# How a Nanobody Meets a Metallo-Beta-Lactamase Domain Protein, Mutation by Mutation

## The target and its site

The target was a metallo-beta-lactamase domain-containing protein from Mesangiospermae, the large group that holds most flowering plants. The sequence used may be only one domain of it. The binder was a nanobody, a single antibody domain of 120 residues that meets its target mainly through three loops, CDR1, CDR2 and CDR3.

Target sequence: QVIPLPVWHGQGYRSLGFRFGDICYISDVSDIPDETYKLLEDCQLLILDALRPDRSSSTHFGLPRALEEVRKIKPKRTLFTG

Starting nanobody: QVQLQESGGGLVQPGGSLRLSCAASGSIFLILESGWYRQTPGNQRELVATIFLPGVAYYADSLKGRFTISRENAENTVYLQMNSLKPEDTAIYYCKYLILLSLEYVNDYWGQGTQVTVSS

Predicted complex (target, then binder):
């Protein structure tokens, strides 16, 4: 079963991450709505797109912000993509 | 080890159609997303279309309804149906897979590229 994870992709635009059991995959994200954190509870593996060095924009996380989110979500393991 | 096999490119007249395919094989735990990019000389690769594991597709705005991405899960194959082709669609098309090989390793994999040429 796949659970959609609503996230923001720039101002006023929505995108989706996805949860597959204990694995969460989030890409194309600029912010995570407060209600989405409930869907991220007990995440074992978080796969987070945070290493797109050619994109410095309001539509994507940089690495410092991605690390803040990891500290909030507290997954057992994190893999960064990008 | 992951290998990608692309096919379906070639020469076509304006207004014509092509279907690209890209099959992934090897040691794969989970395919997170797959799709296509294209590139013309002197430019960066640009997104054409991508499809995520649950079947949600995303397209570059410039293609507005001419291209359709689809996937066959049993064969780990992603397709790009290209209709109403224009000379400006001429490019090398690359498939891209984002693959979780194990719970400890995720990576992008790119195809070798297939030429699409739209010319009379």
């Amino acid at each position: 079963q796949v659970i959609p994870l609503p996230v923001w992709h720039g101002q006023g635009y929505r995108s989706l991450g996805f949860r597959f059991g204990d694995i969460c995959y989030i890409s194309d994200v600029s912010d995570i709505p407060d209600e989405t954190y409930k869907l991220l509870e007990d995440c074992q593996l978080l796969i987070l797109d945070a290493l797109r060095p050619d994109r410095s924009s309001s539509t994507h996380f940089g690495l410092p912000r991605a690390l803040e989110e990891v500290r909030k979500i507290k997954p057992k393991r994190t893999l960064f993509t990008g | 080890q992951v290998q990608l096999q692309e096919s379906g490119g070639g020469l076509v007249q304006p207004g014509g159609s092509l279907r690209l395919s890209c099959a992934a094989s090897g040691s794969i735990f989970l395919i997170l997303e797959s799709g296509w990019y294209r590139q013309t000389p002197g430019n960066q690769r640009e997104l054409v279309a991508t499809i995520f594991l649950p079947g949600v597709a995303y397209y570059a705005d410039s293609l507005k309804g001419r291209f359709t991405i689809s996937r066959e899960n049993a064969e780990n194959t992603v397709y790009l149906q290209m209709n109403s082709l224009k000379p400006e669609d001429t490019a090398i098309y690359y498939c891209k897979y984002l693959i979780l090989l194990s719970l400890e390793y995720v990576n992008d994999y790119w195809g070798q590229g297939t030429q699409v040429t739209v010319s009379s």

Both chains are numbered sequentially from their first residue, so the nanobody numbers do not follow an antibody numbering scheme. Every structure and every binding outcome below was computed; none was measured in the laboratory.

The site lay mostly on strands and was largely hydrophobic. Target residues F18, F20, I23, Y25, L45, I47 and L79 supplied greasy and aromatic surface, V2 added to it from a loop, and R77 brought a positive charge. In the starting model, CDR1 placed L32 against Y25 and I47, while E33 hydrogen-bonded to Y25. CDR2 covered F18 and F20 with F52, L53, P54 and V56. CDR3 set L98 on Y25, L100 on L45 and I47, L103 on I23, E104 on R77, and V106 on I47, L79 and T81.

Each mutant below was compared with the reference, meaning the best design so far.

## Three loops on the hydrophobic strands

The opening mutant was L32S + F52V, one mutation in CDR1 and one in CDR2. Verdict: predicted to be destabilizing for binding. In the reference, L32 packed on target residues Y25 and I47, and F52 on F18 and Y25. The mutant's modelled pose was too uncertain to show what S32 and V52 touched. Both mutations removed hydrophobic bulk, which may have cost packing, but the pair cannot say which mattered more. The reference stayed as it was.

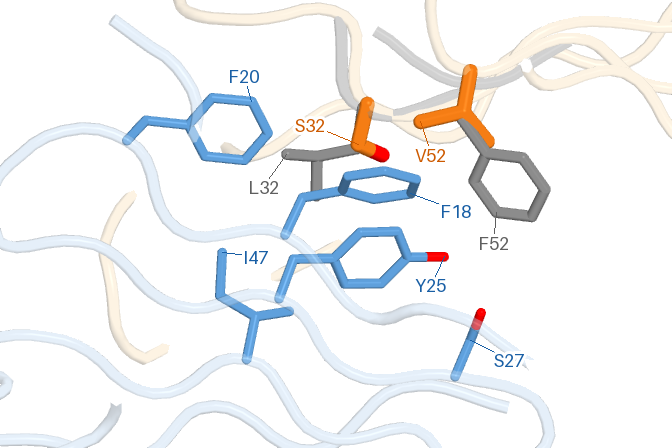
L32S and F52V laid onto the earlier design's pose, with the old side chains in gray, the new ones in orange and target residues F18, F20, Y25, S27 and I47 in blue. The close-ups each come from a single predicted structure, whose polar contacts are dashed; the text goes by what most predictions agree on, which may be fewer bonds.

Were the binder to take on L100F + L103G, both in CDR3, the predicted result would be a loss of binding. L100 had rested on target L45 and I47, and L103 on I23. Again the mutant's placement was not reliable enough to read new contacts. Glycine has no side chain to offer I23, a likely part of the problem, though the effect of F100 was not separated from it. The reference was kept.

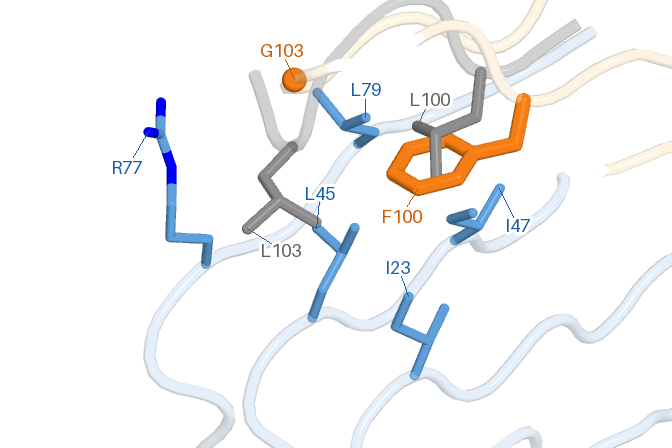
L100F and L103G, shown with target residues I23, L45, I47, R77 and L79.

Applied to this binder, F29L + L103M was predicted to be beneficial for binding the target. F29, in CDR1, had made only marginal contact with target I23, and L29 made no lasting contact at all. In CDR3, L103 had packed on I23; M103 kept that contact and added L45. The longer methionine side chain may explain the extra reach, but the two mutations were not tested apart, so neither earns the credit alone. This double mutant became the reference.

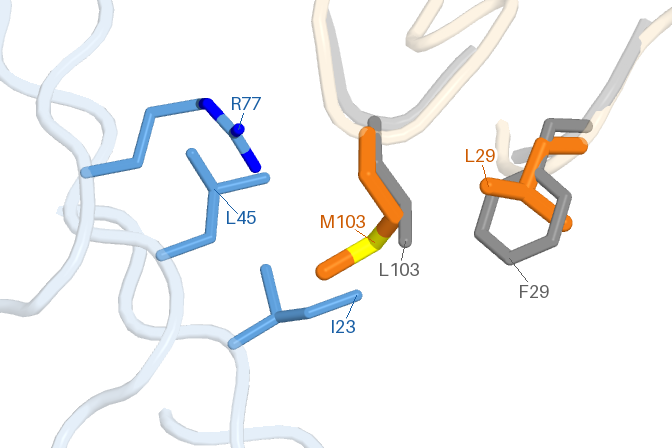
F29L and L103M, shown with target residues I23, L45 and R77.

## CDR2 over F18 and F20

For this binder, P54L was predicted to hinder binding. P54 had touched target V2, F18 and F20; L54 kept V2 and F18 but not F20. Nearby, V56 also lost its packing on F18. The larger leucine may have fitted less well among its neighbors here, leaving less of the aromatic surface covered. P54 stayed in the reference.

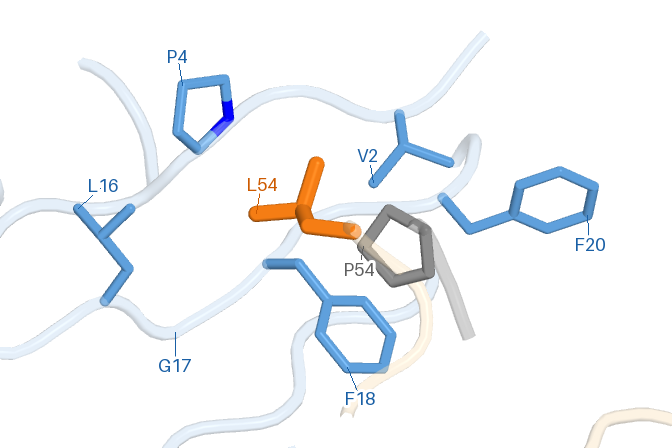
P54L, shown with target residues V2, P4, L16, G17, F18 and F20.

Let's talk about L30F + V56L, which joined a CDR1 mutation to a CDR2 one. It was predicted to hurt binding to the target. Yet F30 packed on target F20 just as L30 had, and L56 packed on F18 just as V56 had. Both new side chains were larger, but the contacts alone do not explain the loss, nor do they show which mutation caused it. The reference was unchanged.

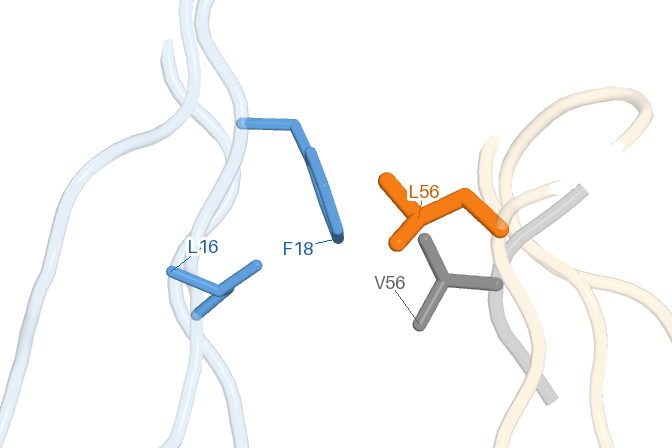
V56L, shown with target residues L16 and F18.

Carrying L53P, the binder was predicted to bind better than the reference. This was a single mutation in CDR2. L53 had packed on target F20, and P53 did the same with a smaller, still nonpolar side chain. The surface therefore kept a hydrophobic partner, but an unchanged contact does not account for a gain. P53 was carried forward in the new reference.

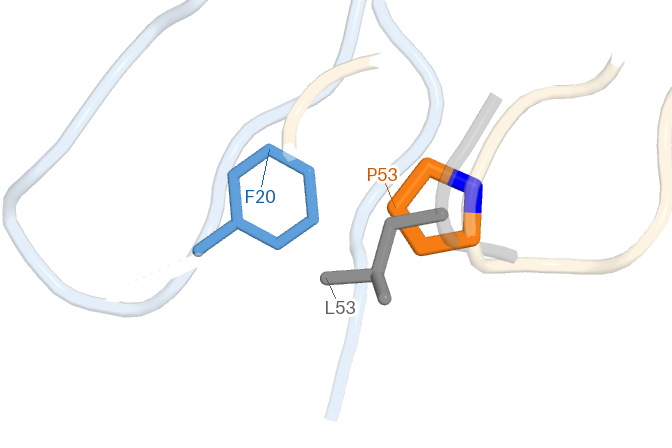
L53P, shown with target residue F20.

The next mutant was F52Y, also in CDR2. Verdict: predicted to be neutral for binding. Y52 packed on target F18 and Y25, exactly as F52 had. Tyrosine keeps the aromatic ring and adds a hydroxyl, so the preserved ring is a plausible reason for the even result. F52 remained in the reference.

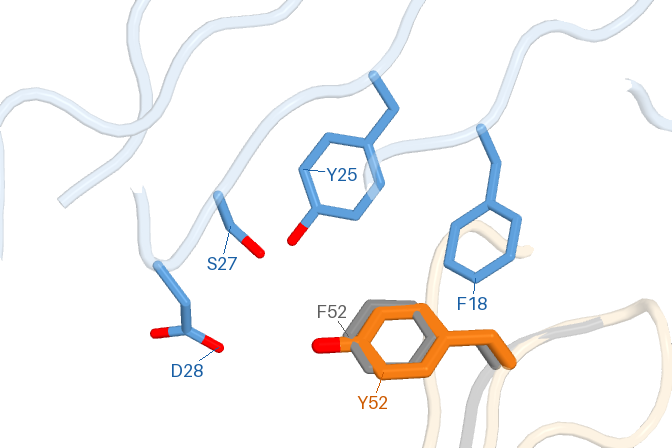
F52Y, shown with target residues F18, Y25, S27 and D28.

Were the binder to take on Y58H, at the far end of CDR2, the predicted result would be no real change in binding. Y58 had only grazed target S15 and L16, and H58 held no steady contact with the target. Little was lost because, it seems, little had been there. The reference kept Y58.

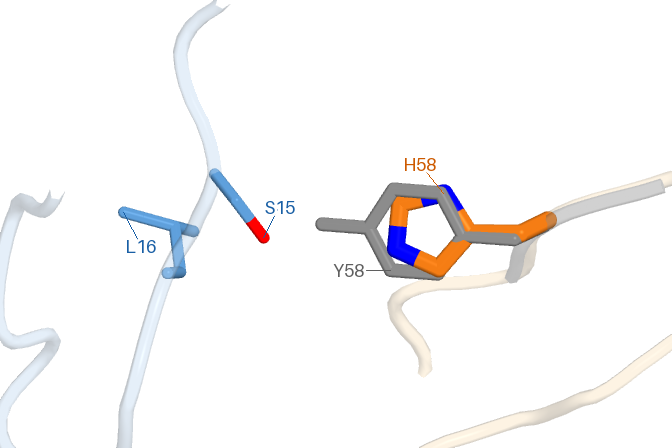
Y58H, shown with target residues S15 and L16.

Applied to this binder, A57T + N107D was predicted to be neutral for binding the target. A57 in CDR2 and N107 in CDR3 had no steady target contact, and neither did T57 or D107. V56 gained packing on target L16, without a visible benefit in the prediction. Positions this detached probably have little direct say in binding. The reference did not change.

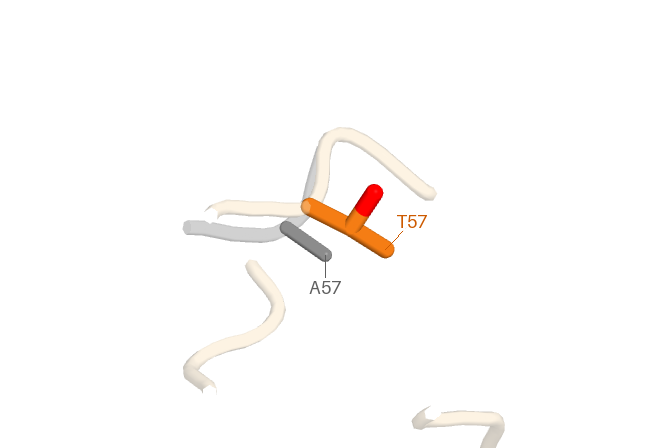
A57T, a position with no target residue close enough to be drawn.

## From R77 to F18: CDR3 and CDR2

For this binder, L100Y + E104D was predicted to hinder binding severely. In the current reference, L100 packed on target I23, L45 and I47, while E104 packed on R77 and formed a salt bridge with it. Y100 lost I47, and D104 kept the salt bridge but not the packing. M103, itself unmutated, lost both I23 and L45. A bulkier, more polar side chain at position 100 may have disturbed this hydrophobic patch, but this mutant alone could not separate the two mutations. The reference was retained.

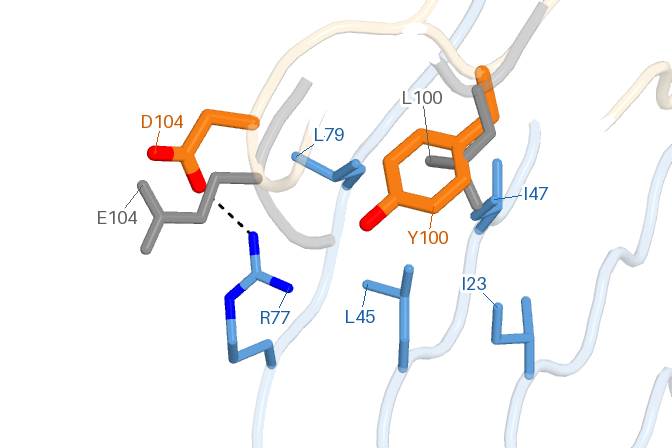
L100Y and E104D, shown with target residues I23, L45, I47, R77 and L79.

Let's talk about P54I + Y58H, both in CDR2. It was predicted to leave binding to the target about the same. I54 packed on V2 and F18 as P54 had, and H58 brushed D28 where Y58 had brushed S15 and L16. Around them, P53 gained packing on F18 while V56 lost it. That exchange, with position 54 still hydrophobic, fits an even outcome. Neither mutation was adopted.

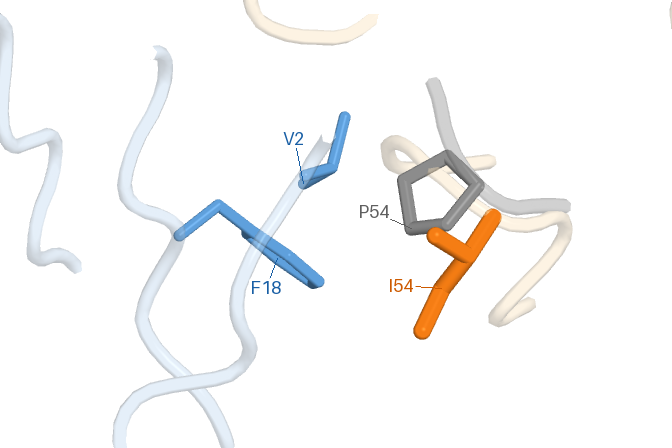
P54I, shown with target residues V2 and F18.

Carrying A57T + Y105R, the binder was predicted to bind like the reference. T57 in CDR2 had no steady target contact, just like A57. In CDR3, R105 made the same slight contact with target L79 that Y105 had made. Swapping an aromatic ring for a positive charge probably mattered little where the side chain was so lightly engaged. The reference stood.

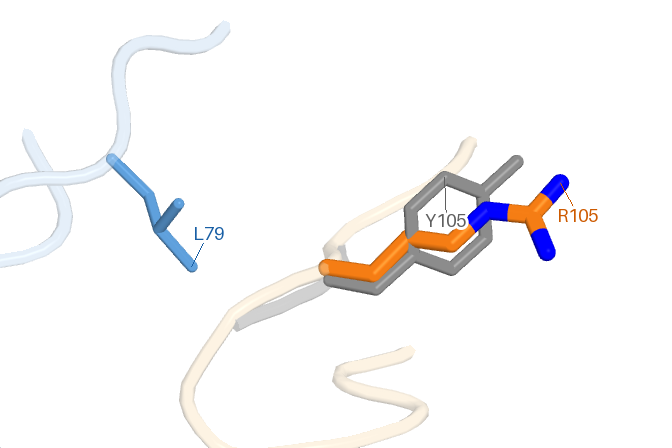
Y105R, shown with target residue L79.

Next came L98I in CDR3. Verdict: predicted to be neutral for binding. L98 had packed on target Y25 and T81, and I98 touched the same two residues only weakly. Leucine and isoleucine match in size and greasiness, which may be why the looser contact carried no clear penalty. L98 was kept.

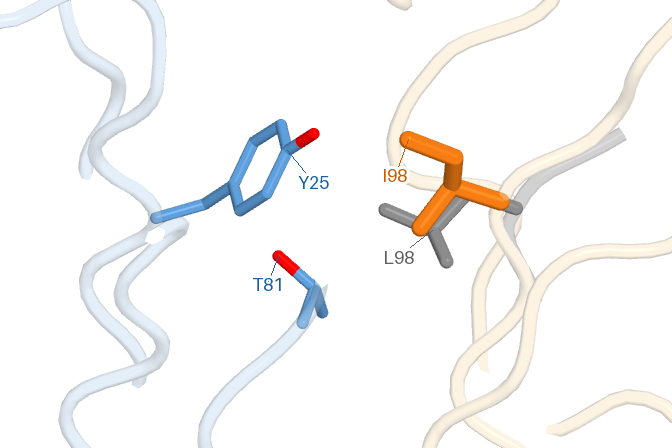
L98I, shown with target residues Y25 and T81.

Were the binder to take on E104D by itself, the predicted result would be no real change in binding. D104 both packed on target R77 and kept the salt bridge, as E104 had. Aspartate is shorter but carries the same negative charge, a reasonable explanation for the tolerance. The result also bears on L100Y + E104D: the severe loss there probably came from L100Y, or from the two together, rather than from E104D alone. E104 stayed in the reference.

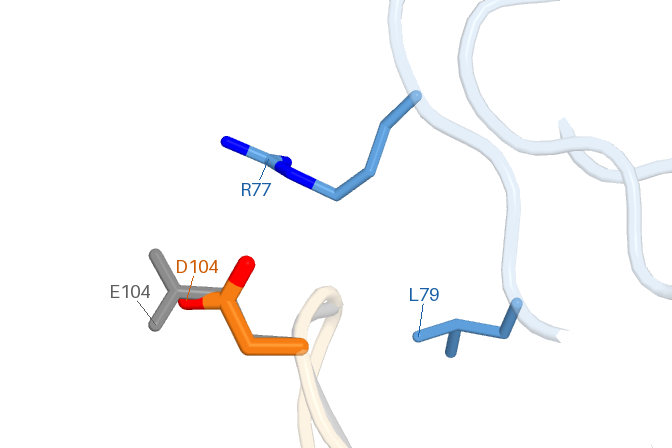
E104D, shown with target residues R77 and L79.

## Around Y25 and T81

Applied to this binder, L32M + E33M, both in CDR1, was predicted to be strongly detrimental to binding the target. L32 had packed on target Y25 and I47, and E33 had hydrogen-bonded to Y25. No dependable pose emerged for the mutant, so its new contacts are unknown. Methionine's side chain is uncharged and poorly suited to replace glutamate's hydrogen bond, which may have contributed, but the share of each mutation is unresolved. The reference was unchanged.

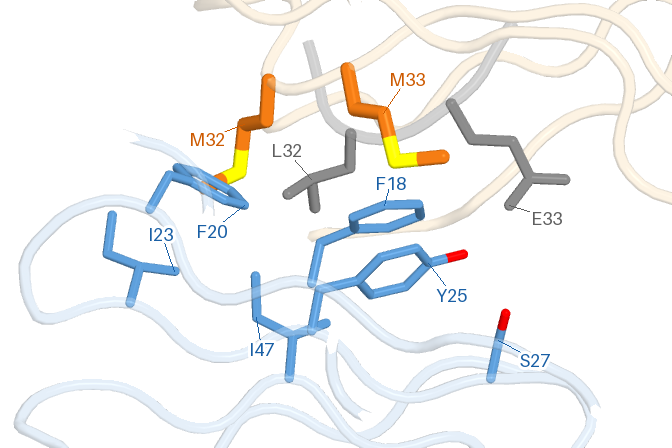
L32M and E33M, shown with target residues F18, F20, I23, Y25, S27 and I47.

For this binder, L98Y was predicted to hinder binding. Y98 still packed on target Y25 and T81, and V56 gained L16, but V106 lost its packing on T81. The bulkier aromatic side chain may have crowded its CDR3 neighbor, though that one lost contact is thin evidence for the whole effect. L98 remained.

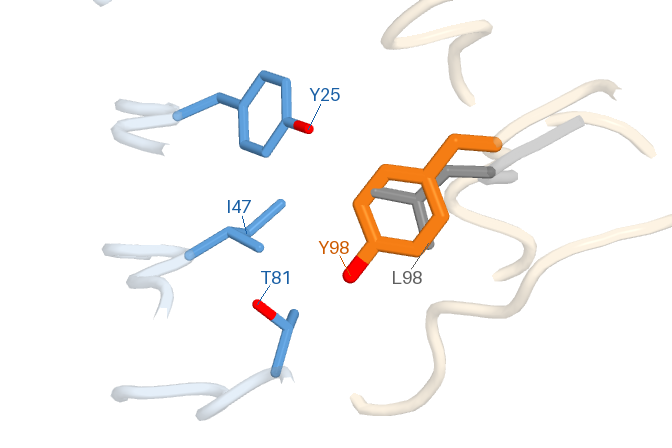
L98Y, shown with target residues Y25, I47 and T81.

Let's talk about L30M + E33R in CDR1. It was predicted not to change binding to the target appreciably. L30 had packed on F20 and I23; M30 kept only F20. R33 formed a hydrogen bond to Y25, as E33 had, despite the reversed charge. Keeping that polar link may have helped hold binding level. The reference kept L30 and E33.

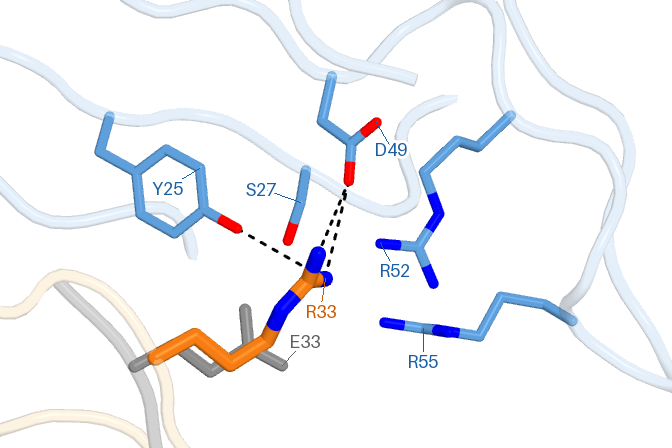
E33R, shown with target residues Y25, S27, D49, R52 and R55.

Carrying P54L + L98K, the binder was predicted to bind better than the reference. In CDR2, L54 packed on target V2 and F18, as P54 had, and added P4. In CDR3, K98 still packed on Y25 and T81 and gained a hydrogen bond to T81. P53 also picked up F18, while V106 lost T81. The added hydrophobic and polar contacts may together have outweighed that loss. P54L had been predicted to hurt when tried alone, but that was before P53 was present, so the gain cannot be assigned to either mutation. The double mutant became the reference.

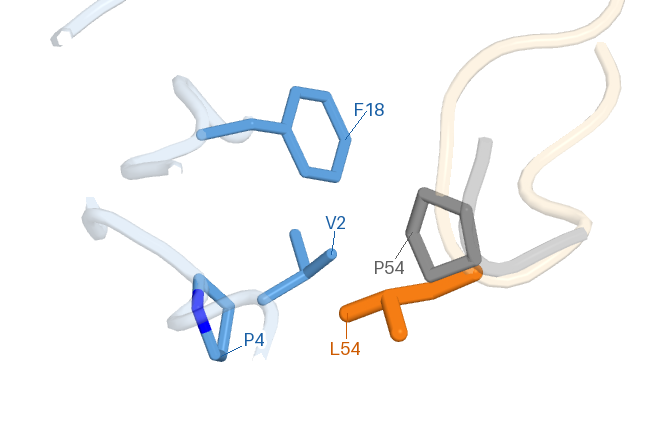
P54L, shown with target residues V2, P4 and F18.

## The assembled interface

The overall best was this last reference, which carried F29L, L53P, P54L, L98K and L103M. It was predicted to bind far better than the starting nanobody, and its interface was modelled with confidence.

Final nanobody: QVQLQESGGGLVQPGGSLRLSCAASGSILLILESGWYRQTPGNQRELVATIFPLGVAYYADSLKGRFTISRENAENTVYLQMNSLKPEDTAIYYCKYKILLSMEYVNDYWGQGTQVTVSS

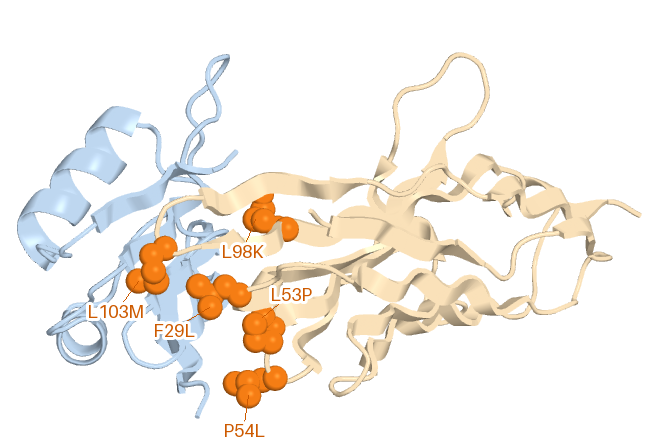
The whole final complex, with the target in pale blue, the binder in pale orange and the side chains that differ from the start as orange spheres.

## What this target wants from a binder

The predictions favor a broad hydrophobic face with a few well-placed polar contacts. In CDR2, position 52 wants an aromatic ring over target F18 and Y25; phenylalanine and tyrosine served equally. P53 suits F20. Position 54 should stay hydrophobic, but the value of leucine there seems to depend on its surroundings. V56 is best left alone, since V56L appeared only in a losing pair.

In CDR1, L32 belongs against Y25 and I47: both replacements, serine and methionine, came in losing pairs, so the case is suggestive rather than proven. Position 33 should keep a side chain able to hydrogen-bond to Y25, as glutamate and arginine both did.

In CDR3, L100 fits the patch of I23, L45 and I47, and tyrosine there is the likeliest source of a severe loss. M103 is a promising partner for I23 and L45, though its benefit was never isolated. Position 104 needs a negative charge for R77. At position 98, lysine looks attractive beside Y25 and T81, again only as part of a pair; isoleucine was tolerated and tyrosine was not.

The predictions advise against trimming the hydrophobic core of the interface, or adding bulk to it without checking the neighbors. Positions 57, 58, 105 and 107, which barely met the target, tolerated the changes tried and offer room for other design goals.